# Mutating a nanobody against TATA-box-binding protein

The target is TATA-box-binding protein from the TACK group: MPQTKPIVSIENVVASASVDQRMDLNEITRKFADVEYHPDQFPGLVFRIKSPKTATLIFSSGKMVCTGAKSETMSRKAVKLVVQQLRKGGIKVKRCSCNYSEYCSLN

The binder is a nanobody, numbered sequentially along its chain, and starts as: EVQLVESGGGLVQPGGSLRLSCAASGRLSSNSVMAWYRQAPGKGRELVAGISYGGTTDYADSVKGRFTISRDNAKNTLYLQMNSLRPEDTAVYYCAALQNIYGLALKIALYLLNYWGQGTLVTVSS

Backbone model:
């Protein structure tokens, strides 16, 4: 079917981040009621926030993967919010770095 | 925006079969993943199976050999064929999806799903 015009939109930004430390995922699970951690099924902990609507996987290595943001700016805000929430909840979190990937859909 | 609507749940006897469907409204990208999750009473949500746009699949160990995930990209529909059902399979089954998985392995993407349906109840009981 021929396209009448191209449409470019960003549906999701995939960002990776790292805190320079090991993370105790069991400690995070004990201190945060809304996280998802089932190490018998998957070694990552899922930390979700509602605004921006995103999901962040946190691994014991300190690596993190965030999805769901619709811009680089919102993705960066989401990762910062997760780190801030962890710190507010008493988790020691050092420096964080981020890389971003964008996807475009054409009609 | 993607909306997901599950159907096909019901009451079935142990050893029986059901086929779940999930209709997606809106456009799913050619780099999207879809999955089925389930939540039994009193338990957390768990991944059942996932599938990439290109048809690569991943299954929870508890359902391997009994359940088959598939998707029809032209119809924007996800399916779960459930055979040899056991009482332990009783749960609300959720359809879920993530757009834009470029550079992200399927196993990782399946834990980062951002769109969720309302669920369909499957009860396996005599």
């Amino acid at each position: 079917m021929p396209q009448t015009k191209p449409i470019v939109s960003i549906e999701n930004v995939v960002a990776s981040a790292s805190v320079d430390q090991r993370m105790d995922l069991n400690e995070i699970t004990r201190k945060f009621a809304d996280v998802e951690y089932h190490p018998d099924q998957f070694p990552g902990l899922v930390f979700r926030i509602k605004s921006p609507k995103t999901a962040t996987l946190i691994f014991s290595s300190g690596k993190m993967v965030c999805t769901g943001a619709k811009s680089e700016t919102m993705s960066r805000k989401a990762v910062k919010l997760v780190v801030q929430q962890l710190r507010k909840g008493g988790i020691k979190v050092k420096r964080c770095s981020c890389n971003y990937s964008e996807y475009c859909s054409l009609n | 925006e993607v909306q997901l609507v599950e159907s096909g749940g019901g009451l079935v006897q142990p050893g029986g079969s059901l086929r779940l469907s999930c209709a997606a409204s809106g456009r799913l990208s050619s780099n999207s993943v879809m999955a089925w999750y389930r939540q039994a009473p009193g338990k957390g949500r768990e991944l059942v199976a996932g599938i990439s746009y290109g048809g690569t699949t991943d299954y929870a160990d508890s359902v391997k050999g009994r359940f088959t995930i598939s998707r029809d990209n032209a119809k924007n529909t996800l399916y779960l064929q459930m055979n040899s059902l056991r009482p332990e399979d009783t749960a609300v089954y959720y359809c879920a999806a993530l757009q834009n998985i470029y550079g992200l392995a399927l196993k990782i993407a399946l834990y980062l799903l951002n769109y969720w349906g309302q669920g369909t109840l499957v009860t396996v009981s005599s």

All structures and changes in binding described here come from computation, not from measurement.

## 1. Y111R

The mutant Y111R ranks higher than the starting design and becomes the best design so far. Position 111 lies in the binder's third complementarity-determining region (CDR3), where tyrosine rests against target F42 and L57. Arginine keeps only the contact with F42. Its flat, positively charged end may interact favorably with that aromatic ring, which could outweigh the loss of L57.

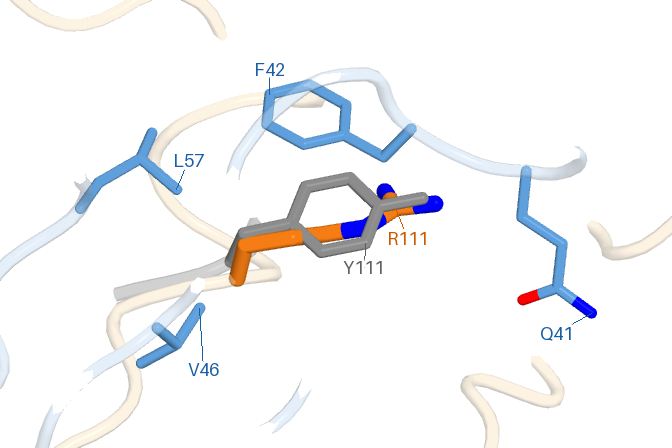
Y111R is shown with the old side chain in gray, the new one in orange, and target Q41, F42, V46 and L57 in blue. Dashes in these pictures mark polar contacts in a single prediction; only those that persist from model to model count as bonds in the text.

## 2. R111L+N114L

Predicted binding is far weaker with R111L+N114L. Before these CDR3 mutations, binder R111 lies against target F42, while N114 leans on target K53 and forms a backbone hydrogen bond with it. With both polar residues replaced by leucine, the binder cannot be placed reliably on the target. This mutant alone cannot tell us which mutation is responsible.

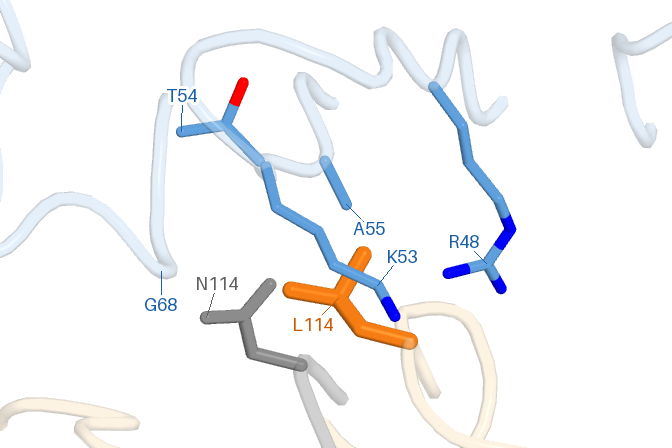
N114L is shown among target R48, K53, T54, A55 and G68.

## 3. Y102G

Y102G strengthens predicted binding and is carried forward along with Y111R. The tyrosine in CDR3 sits against target Y103, whereas glycine, which has no side chain, only grazes target V14. Contacts do not explain the gain. Glycine may let the loop take a more favorable shape, or the ring may have been awkward to accommodate.

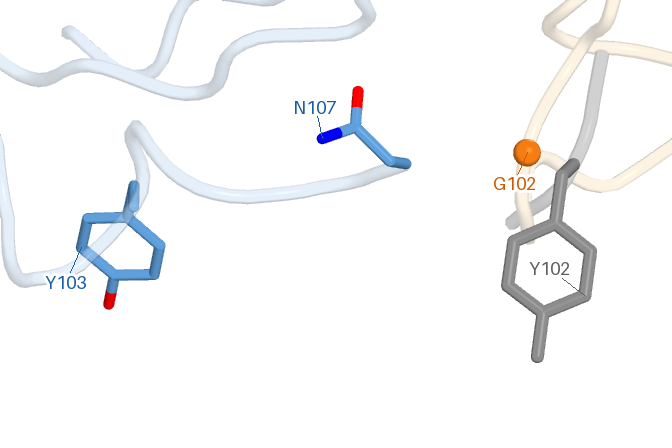
Y102G appears beside target Y103 and N107.

## 4. Q99R+L113D

The double mutant Q99R+L113D ranks far lower than the best design so far. In CDR3, Q99 touches target E11 and makes a backbone hydrogen bond to target N12, and L113 makes one to target R48. The mutant yields no dependable model of the complex. Backbone bonds need precise positioning, which either new charge might disturb.

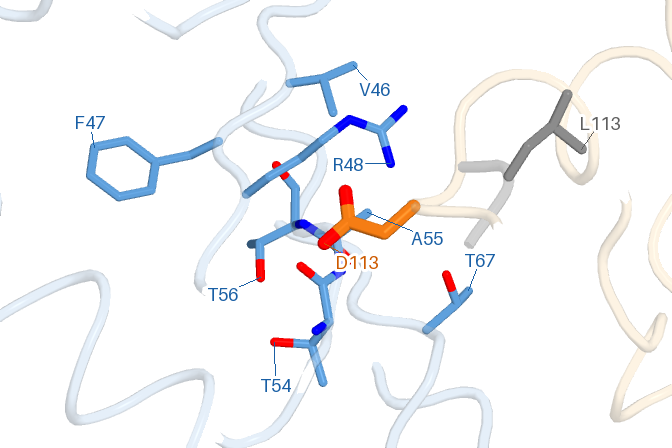
L113D is laid onto the earlier design's pose, near target V46, R48, T54 and T56.

## 5. R111T+L112I

With R111T+L112I, predicted binding is much weaker. Binder R111 normally meets target F42. Its CDR3 neighbor L112 nestles against A55, T56, L57, V65 and T67 on the target's strands, with a backbone hydrogen bond to T67. No convincing bound arrangement remains after mutation. Both new side chains branch close to the backbone and may fit poorly here, but their effects cannot be separated.

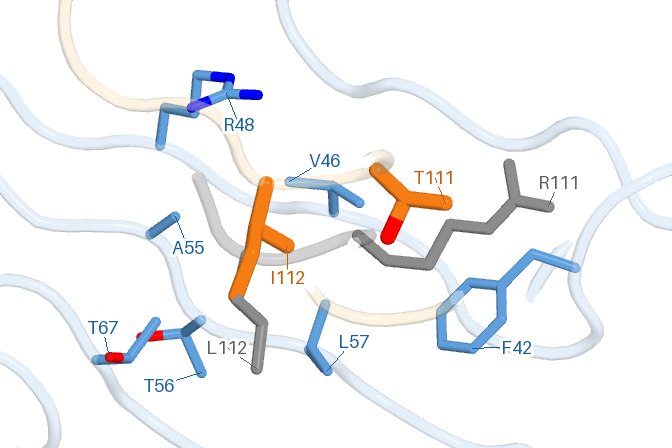
R111T+L112I is shown with target F42, A55, T56, L57 and T67.

## 6. L98M+R111L

L98M+R111L ranks far lower. In the best design so far, L98 of CDR3 lies against target T67 and R111 against target F42, but the mutant's position is too uncertain to assign contacts. Sharing R111L with mutant 2 casts suspicion on that mutation, although neither pair isolates it.

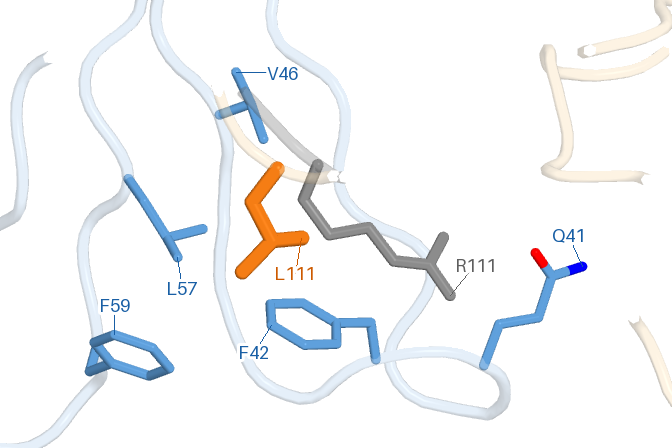
R111L is overlaid on the earlier design's pose, with target Q41, F42, V46, L57 and F59.

## 7. N114S

N114S weakens predicted binding. Serine preserves the backbone hydrogen bond to target K53 but loses the packing that asparagine makes against the same residue. The shorter side chain probably covers too little of this surface, which suggests that position 114 contributes more than its backbone.

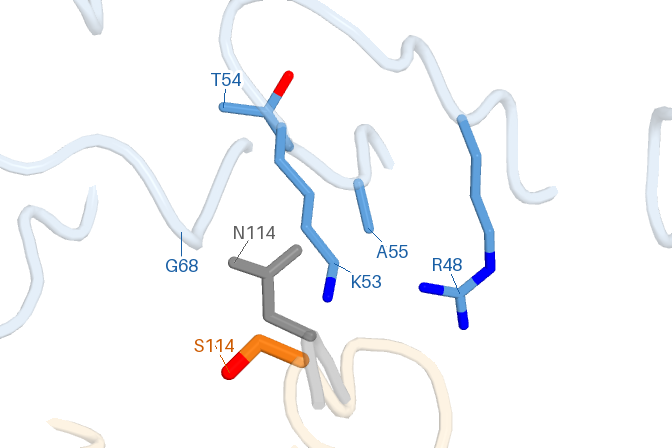
N114S is drawn with target R48, K53, T54, A55 and G68.

## 8. L112Y

The mutant L112Y ranks far below the best design so far. Leucine fits against the target's strands around A55, L57 and V65, whereas tyrosine leaves the binder without a trustworthy placement. A likely explanation is that a rigid ring tipped with a hydroxyl is too large for this snug, largely nonpolar site.

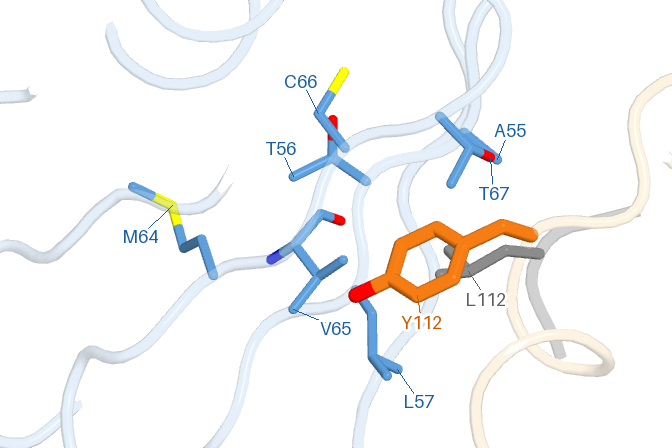
L112Y is superimposed on the earlier design's pose, among target A55, T56, L57, V65 and T67.

## 9. N100L

Predicted binding becomes far weaker with N100L. Asparagine at this CDR3 position makes a backbone hydrogen bond to target N12, while leucine only brushes target N12 and V14.

The effects spread. Binder L98 loses target T67, L104 loses target V14, and L112 loses target T56. Binder I101 gains a contact with target C104, but binder E1 comes close to the like charge of target E11. Asparagine therefore seems to support a loop shape on which other contacts depend.

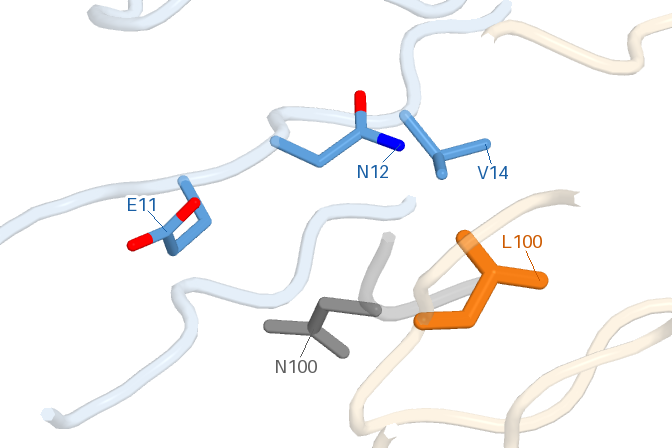
N100L is shown next to target E11, N12 and V14.

## 10. I101L

I101L ranks lower. Both isomers make only glancing contact with target V14 from this CDR3 position, so little changes locally. Elsewhere, binder L98 no longer rests on target T67, and N114 no longer rests on target K53. Moving the side chain's branch point may alter how the whole loop sits.

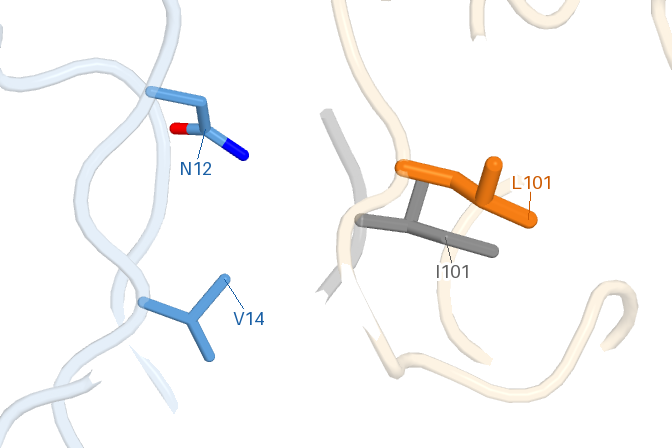
I101L appears with target N12 and V14.

## 11. R111L

On its own, R111L makes predicted binding far weaker. Arginine's contact with target F42 gives way to a complex that cannot be modelled with confidence. This mutation is thus enough to account for mutants 2 and 6, though their other mutations are not necessarily harmless. Tyrosine and arginine both reach F42 with long side chains that have flat, polar ends, and leucine may lack the necessary reach or chemistry.

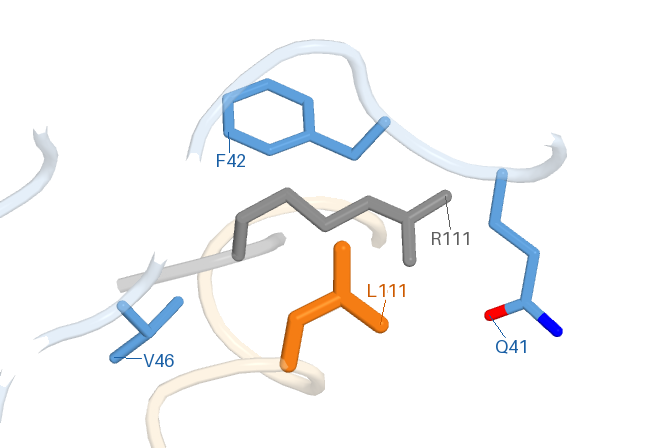
R111L is shown beside target Q41, F42 and V46.

## 12. I101A+L112I

The pair I101A+L112I ranks much lower. Beforehand, binder I101 scarcely reaches target V14, while L112 is seated on the target's strands. Afterward, no reliable binding mode emerges. It is tempting to blame L112I, which also occurs in mutant 5, but mutant 10 shows that position 101 matters despite its light contact. Either mutation could contribute.

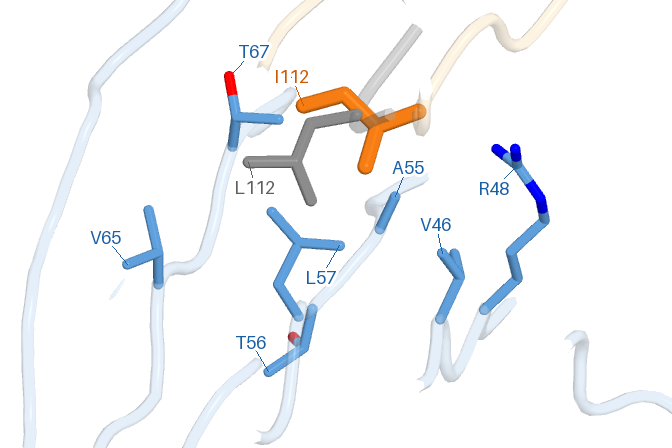
L112I is drawn among target A55, T56, L57, V65 and T67.

## 13. N100Y+R111I

N100Y+R111I gives far weaker predicted binding. The mutant has no well-defined position on the target, so neither the backbone bond from binder position 100 to target N12 nor the contact from position 111 to target F42 can be traced. Both positions are sensitive to single mutations, and a bulky ring at one or a shorter, branched side chain at the other could be at fault.

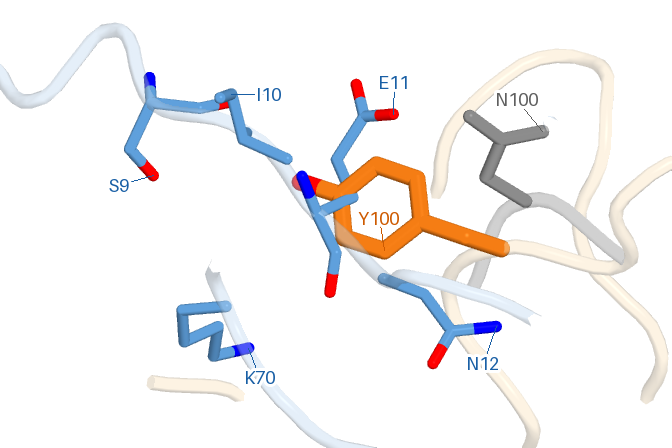
N100Y is placed on the earlier design's pose, near target S9, I10, E11, N12 and K70.

## 14. K107F

K107F ranks about the same as the best design so far and is not carried forward. Lysine at this CDR3 position hardly touches target F42, while phenylalanine settles against it. In addition, R27 in the binder's CDR1 meets target L106, and binder N100 hydrogen-bonds to the backbone of target S105. Added contacts evidently need not strengthen predicted binding, and the contacts themselves do not reveal what offsets them.

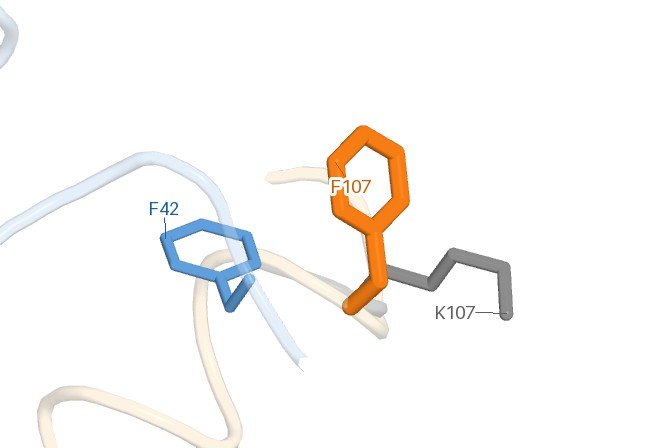
K107F is shown with target F42.

## 15. I108T

Predicted binding is weaker with I108T. Isoleucine in CDR3 spans target F42 and L57, but the smaller, more polar threonine reaches only F42. The salt bridge between binder framework residue R45 and target E36 also disappears. This hydrophobic patch appears to prefer a nonpolar side chain large enough to cover it.

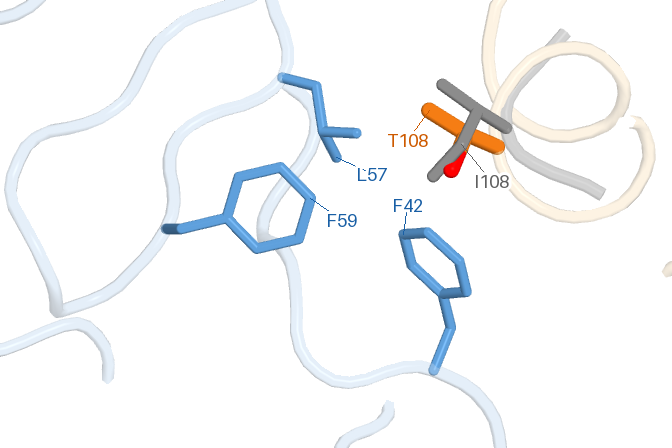
I108T appears alongside target F42, L57 and F59.

## 16. N114T+Y115D

N114T+Y115D ranks higher, and both CDR3 mutations join the best design so far. Threonine keeps the backbone hydrogen bond to target K53 and shifts its packing from that residue to target T54 and G68. At position 115, tyrosine only skims target K53 and K70, whereas aspartate forms a salt bridge with K53.

Binder E1 also pairs with target K53, R27 gains target L106, and N100 bonds to the backbone of target S105. Those last two contacts also arise in mutant 14 without benefit, so charge pairing around K53 and the threonine's packing are likelier explanations. Neither mutation can be credited separately.

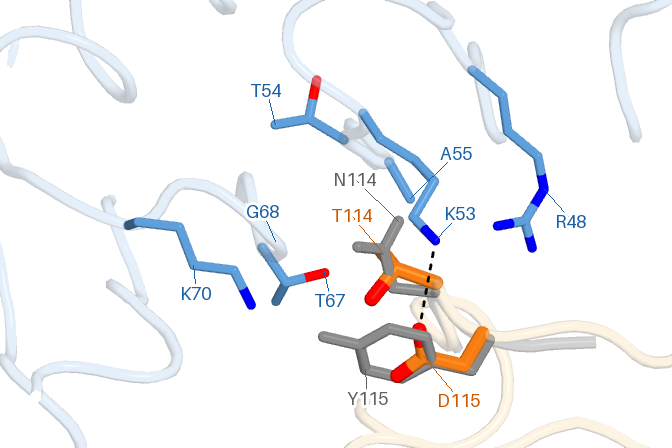
N114T+Y115D is shown with target K53, T54, G68 and K70.

## 17. L112M

The mutant L112M ranks far lower than the new best design so far. Methionine retains leucine's contacts, including the backbone bond to target T67, and adds target C66. However, binder I108 loses target L57, and R27 loses target L106. The longer, more flexible side chain may nudge the binder out of its preferred seating. As with L112Y, shape seems to matter more than size.

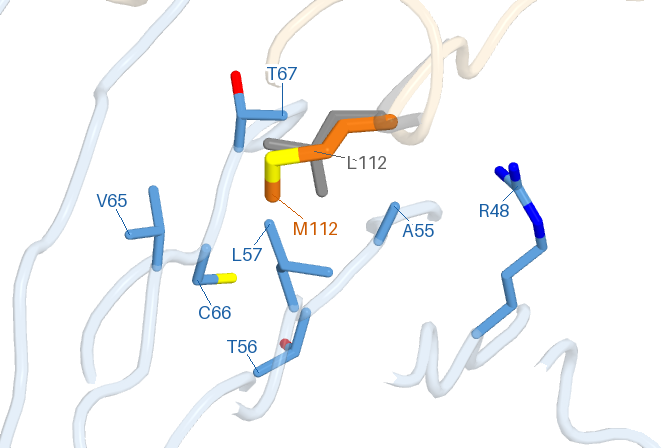
L112M is drawn among target A55, T56, L57, V65, C66 and T67.

## 18. G102Y+K107W

With G102Y+K107W, predicted binding is far weaker. Binder G102 lies just within reach of target E102 and C104, and K107 just within reach of target F42. With large rings at both positions, the prediction settles on no credible complex. Restoring tyrosine undoes the favorable mutation of mutant 3, but tryptophan may add a cost of its own.

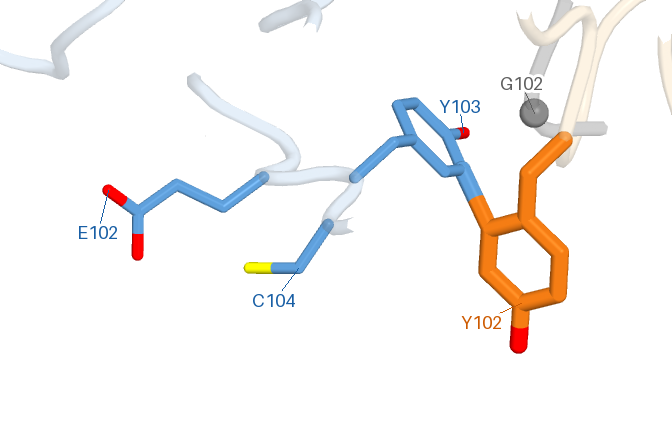
G102Y is shown near target E102, Y103 and C104.

## What the target wants from a binder

The best design overall carries Y102G+Y111R+N114T+Y115D. It ranks far higher than the start, and its interface is predicted with confidence.

Its sequence is: EVQLVESGGGLVQPGGSLRLSCAASGRLSSNSVMAWYRQAPGKGRELVAGISYGGTTDYADSVKGRFTISRDNAKNTLYLQMNSLRPEDTAVYYCAALQNIGGLALKIALRLLTDWGQGTLVTVSS

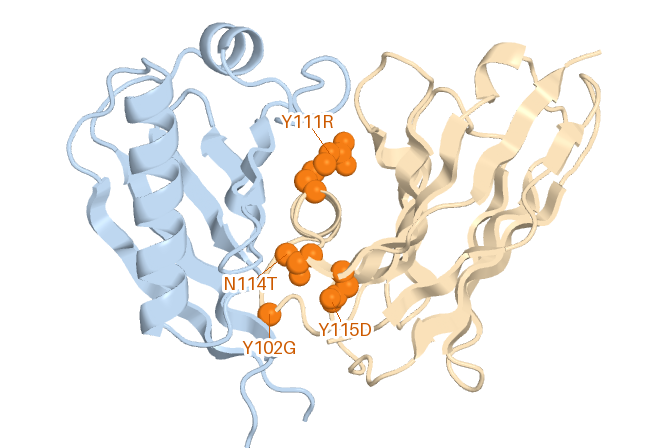
The whole final complex is shown with the target in pale blue, the binder in pale orange, and side chains that differ from the start as orange spheres.

The predictions favor an interface carried mainly by CDR3. At its center, the binder's L112 fits the target's strands around A55, L57, V65 and T67. A sizeable hydrophobic residue at binder position 108, here isoleucine, covers target F42 and L57, and arginine is the best partner for F42 among those tried at position 111.

Near target K53, the predictions favor binder T114 and D115 together, a compact side chain for packing beside an acidic one for a salt bridge. Earlier in the loop they favor N100, I101 and G102, probably because these support a shape that meets target N12 and V14. Binder framework residues R45 and E46 add polar contacts with target E36 and Q41.

The predictions argue against reshaping or enlarging binder L112, putting leucine at 100, 101 or 111, shrinking 108 to threonine or 114 to serine, and returning a ring to 102. An added contact, as at binder position 107 or 112, is not sufficient reason to keep a mutation, and should be weighed against what happens across the rest of the interface.